Biochemist: A glutamate sticks out among the alanines, valines and leucines of a helical patch on our target, ribose 1,5-bisphosphate phosphokinase PhnN from Alphaproteobacteria. The binder facing it is an antibody Fv.

The target sequence is: MQADNKPGGCFVAVVGPSGAGKDTIMDAARVALANDTRFHFVRRIITRPQMPGTEDHDSLDEAAFAKAAGEGAFALHWQAHGLSYGLPKSLDNEIADGTVVIANVSRRVLGDIRRLYAERSVVIISARPEVLAERLASRGRESREEIALRLAREVSFDDGADDVVIIDNSGEVAASTEAFLKHLQEMSVKTIA

The starting Fv is: VH: QVQLVQSGAEVKKPGASVKVSCKASGYTFTDKNINWMRQAPGQGLEWMGWIKPDDGETTYADKFQGRVTFTLDTSISTAYMELSRLRSDDTAVYYCARDFWLGPTAFLDYWGQGTLVTVSS VL: DVVMTQSPLSLPVTLGQPASISCRSSQSRLEGGKVIVVHWYLQKPGQSPQLLIYLNKIRNSGVPDRFSGSGSGTDFTLKISRVEAEDVGVYYCMQSFEGLFTFGQGTKLEIK

How should I read the mutants?

Structural biologist: All structures and binding outcomes here are computational estimates, and none has been measured. Numbering runs sequentially along each chain, with H: and L: marking the antibody's heavy and light chains. Target residues have no prefix, so your glutamate is E178. Each mutant is made from the best design so far, the template.

Biochemist: What does L:V35L do in CDR-L1?

Structural biologist: It is predicted to diminish binding sharply. L:V35 rests against the target's loop residue N35 and hydrogen-bonds to it through the backbone. The mutant has no reliable placement, so I can only infer that the longer leucine fits poorly beside this loop.

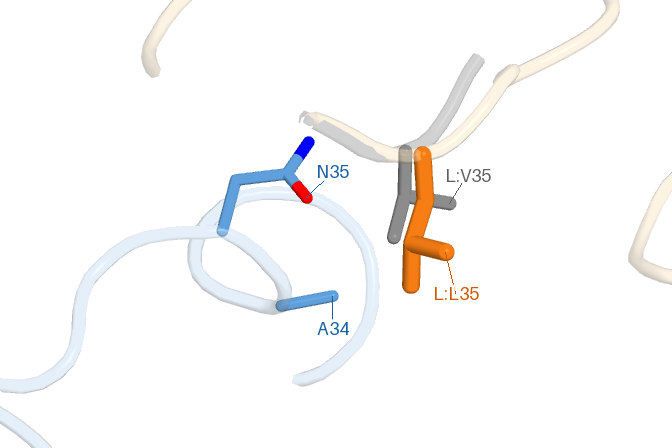
L:V35L is shown beside target A34 and N35, with the old side chain gray, the new one orange and target residues blue. These views use one predicted model apiece and draw its polar contacts as dashes; the text counts only contacts that most of the models share.

Biochemist: And L:V37I, in the same loop?

Structural biologist: That comes out ahead in the prediction and becomes the template. Both side chains touch V31, while L:I58 gains contact with A28. The extra methyl group may adjust how the light chain sits on that helix.

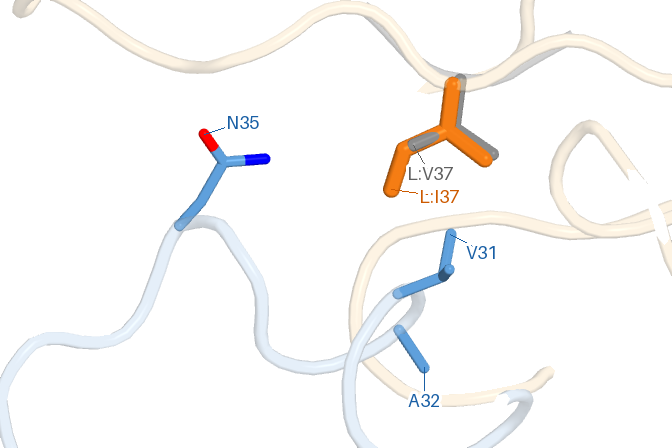
L:V37I is shown with target V31, A32 and N35.

Biochemist: What about H:K32S in CDR-H1?

Structural biologist: By the model, it is far less likely to bind. The lysine forms a salt bridge with E178, which a short, neutral serine cannot replace. That loss may be why no convincing complex emerges.

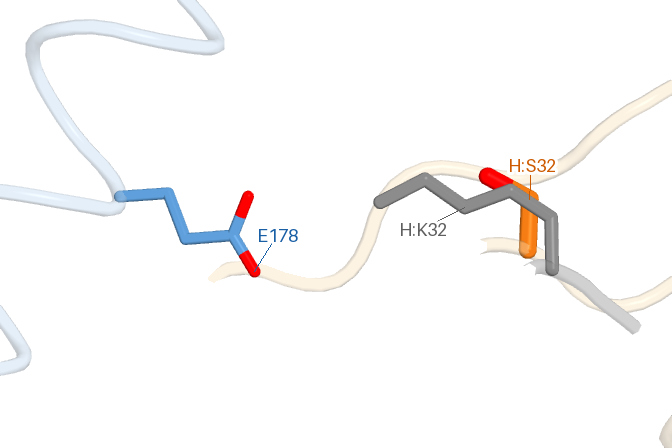
H:K32S is shown with target E178.

Biochemist: How does L:I58V fare in CDR-L2?

Structural biologist: It falls far behind in the prediction. Isoleucine lies against T24 and A28, whereas valine only grazes A28 and V173. This position seems to need more nonpolar reach than valine offers.

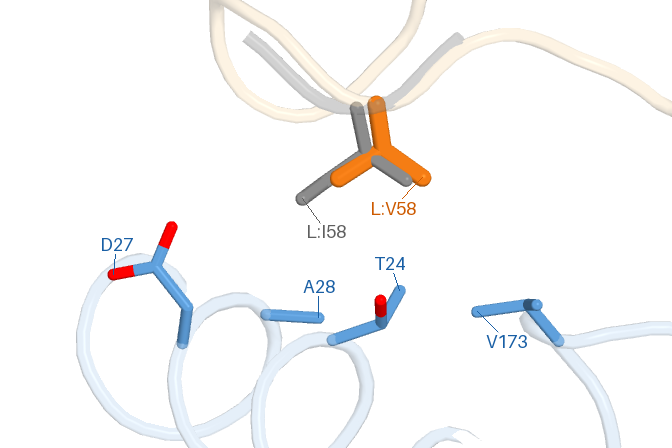
L:I58V is shown among target T24, D27, A28 and V173.

Biochemist: And L:I58K at the same position?

Structural biologist: That too is predicted to diminish binding greatly. The packing on T24 and A28 gives way to an uncertain arrangement. Lysine has length, but its charge probably suits this spot poorly, even with D27 nearby.

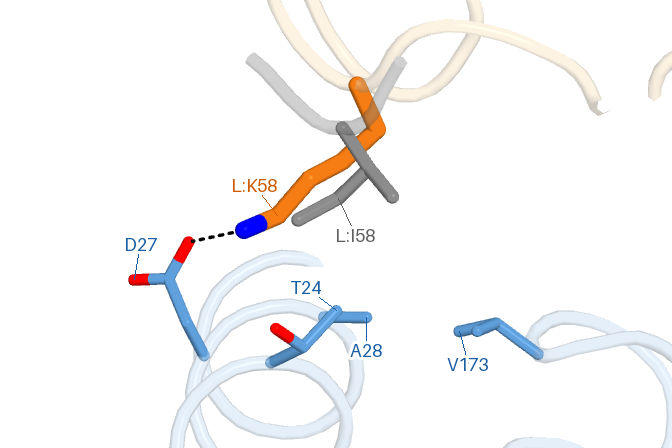
L:I58K is shown among target T24, D27, A28 and V173.

Biochemist: What happens with L:L55I, also in CDR-L2?

Structural biologist: The model makes it much less likely to bind. Leucine covers a hydrophobic patch formed by A28, V31 and A32, and the mutant cannot be placed with confidence. Isoleucine is the same size but branches closer to the backbone, which suggests that shape matters here.

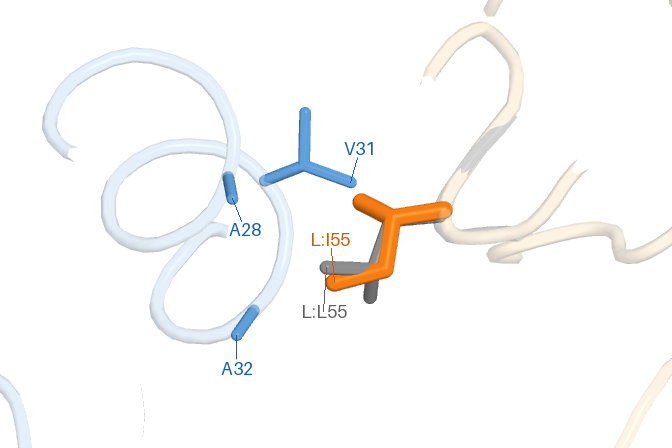
L:L55I is laid onto the template's pose beside target A28, V31 and A32.

Biochemist: Suppose H:F100I in CDR-H3 comes together with L:I58F.

Structural biologist: The pair is predicted to boost binding, and both changes enter the template. L:F58 keeps T24 and A28 and adds D27. H:I100 still touches E178 but gives up A174, which H:F107 now contacts, and L:I37 leaves V31. The broad ring of L:F58 may cover the helix better, but neither change can be credited alone.

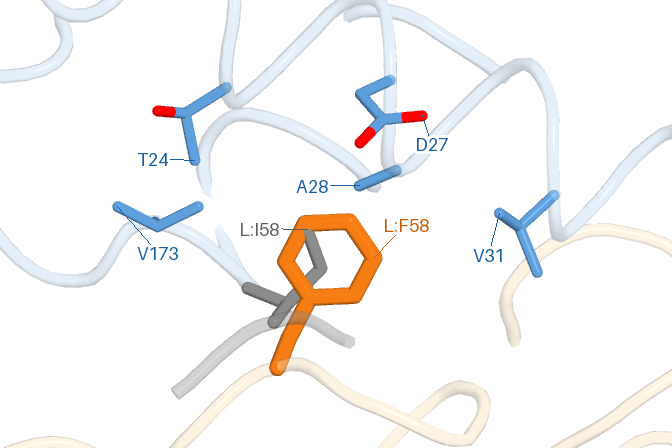
L:I58F is shown with target T24, D27, A28, V31 and V173.

Biochemist: What about L:K34R with L:L55I?

Structural biologist: That mutant comes out far behind in the prediction. L:K34 leans on N35, whereas the arginine sits near the target's R38, positive against positive. L:I55 keeps A28 and V31 but misses A32. The backbone hydrogen bond from L:V35 to N35 also goes, although H:L102 gains one to Q185. L:L55I fares badly alone on the earlier template, so the arginine's share is unclear.

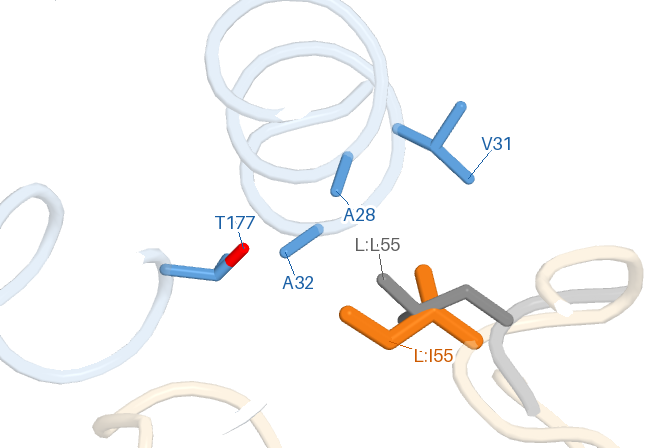
L:L55I is shown with target A28, V31, A32 and T177.

Biochemist: How does H:L102V do in CDR-H3?

Structural biologist: It is less likely to bind, by the model. Leucine lies along T177, E178 and L181. Valine retains the latter two but trades T177 for A32, so the longer side chain may follow that helix better.

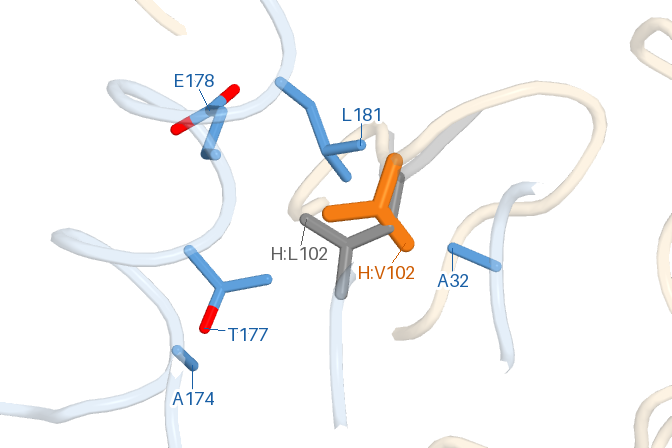
H:L102V is shown with target A32, A174, T177, E178 and L181.

Biochemist: And H:I100M combined with L:F58I?

Structural biologist: Together they are predicted to diminish binding, so the template stays. Methionine reaches A174 as well as E178, and L:I37 regains V31, but L:I58 holds only A28, losing T24 and D27. Losing the ring may outweigh those gains, though the two effects aren't separated.

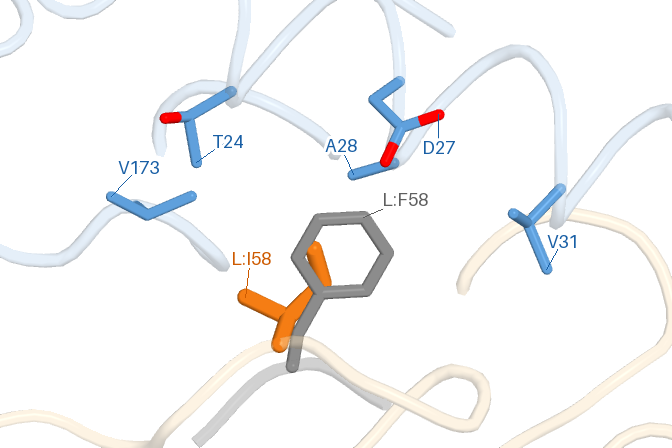
L:F58I is shown with target T24, D27, A28, V31 and V173.

Biochemist: What does L:V35P do?

Structural biologist: It comes out ahead in the prediction and joins the template. Proline gives up valine's backbone hydrogen bond but nestles against A34 as well as N35. The backbone of L:G33 now bonds to N35, and L:K34 reaches D36. Unlike leucine, proline is compact and restricts the backbone, which may shape CDR-L1 to match the target's loop.

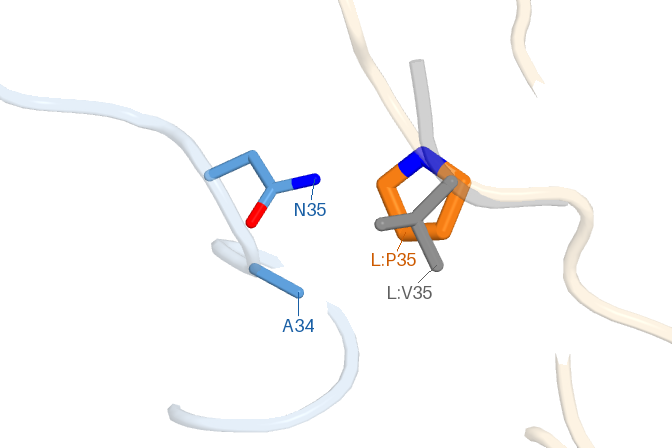
L:V35P is shown beside target A34 and N35.

Biochemist: What about the framework change L:Y54M?

Structural biologist: A large drop in binding is predicted. Tyrosine presses on A174 and hydrogen-bonds to its backbone. Methionine has neither the ring nor the hydroxyl, which may explain why the mutant finds no dependable pose.

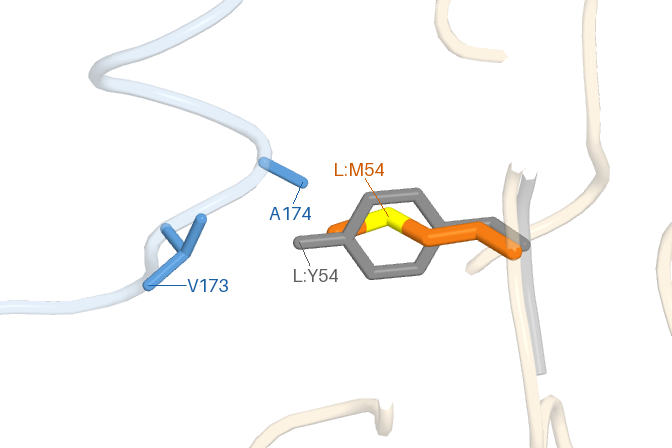
L:Y54M is shown with target V173 and A174.

Biochemist: And H:F107Y in CDR-H3?

Structural biologist: By the model, that is far less likely to bind. Phenylalanine sits against A174, while the mutant's position on the target is unresolved. Perhaps the added hydroxyl lacks room or a polar partner, but there are no new contacts to confirm that.

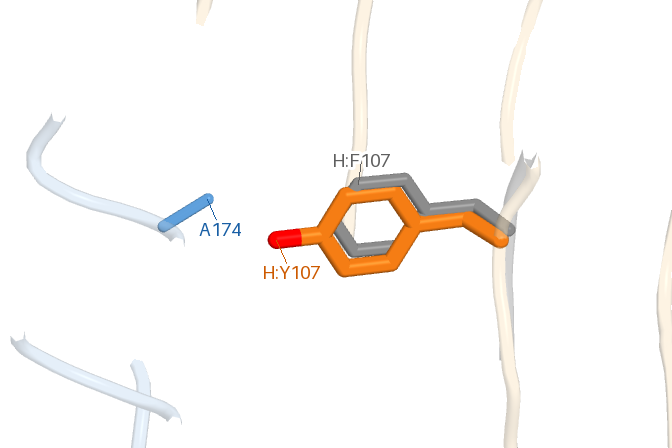
H:F107Y is laid onto the template's pose beside target A174.

Biochemist: How about L:P35L together with L:L55K?

Structural biologist: They land far behind in the prediction. The template's proline meets A34 and N35, and its leucine covers A28, V31 and A32, but the mutant yields no trustworthy complex. Lysine would bring charge onto a hydrophobic patch, and leucine at light-chain position 35 also fares badly in the starting design, so either could be responsible.

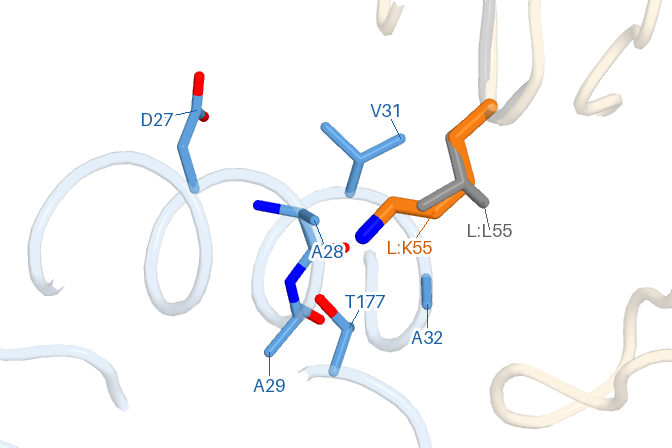
L:L55K is laid onto the template's pose with target D27, A28, A29, V31, A32 and T177.

Biochemist: Which design is best overall?

Structural biologist: The one carrying H:F100I, L:V35P, L:V37I and L:I58F. It comes out far ahead of the start in the prediction, with a confidently modelled interface.

Its sequence is: VH: QVQLVQSGAEVKKPGASVKVSCKASGYTFTDKNINWMRQAPGQGLEWMGWIKPDDGETTYADKFQGRVTFTLDTSISTAYMELSRLRSDDTAVYYCARDIWLGPTAFLDYWGQGTLVTVSS VL: DVVMTQSPLSLPVTLGQPASISCRSSQSRLEGGKPIIVHWYLQKPGQSPQLLIYLNKFRNSGVPDRFSGSGSGTDFTLKISRVEAEDVGVYYCMQSFEGLFTFGQGTKLEIK

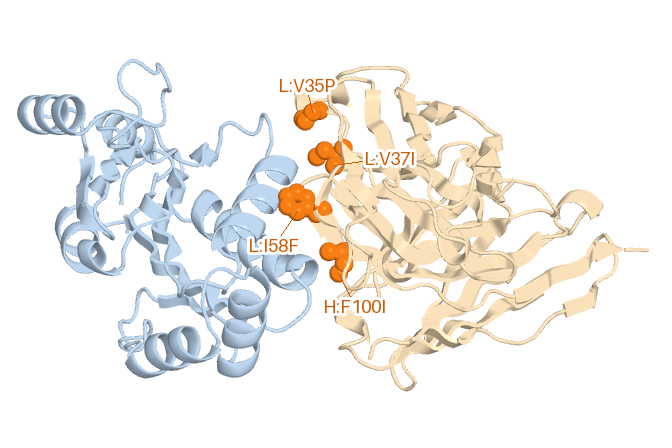
The whole final complex is shown with the target pale blue, the binder pale orange and side chains that differ from the start as orange spheres.

Biochemist: So what does this target want from a binder?

Structural biologist: The predictions favor closely fitted nonpolar side chains across two helices, supported by polar contacts. On the helix bearing T24 to A32, they favor leucine at L:L55 and a large hydrophobic residue such as L:F58, which is preferred in combination with H:I100. Alongside, L:K57 forms a salt bridge with D27.

On the other helix, they favor the positive H:K32 opposite E178, the reach of H:L102 along T177 and L181, and two aromatics at A174: L:Y54 with its hydroxyl and H:F107 without one. H:Y110 hydrogen-bonds to nearby E172, and H:D109 puts a like charge close to that glutamate, but no mutant probes either. At the loop from A34 to D36, they favor the compact L:P35, with L:I37 retained nearby despite having no final contact.

They disfavor removing the lysine that pairs with E178, shortening or rebranching the leucines on the helices, putting lysine on the nonpolar patch, and placing leucine against N35.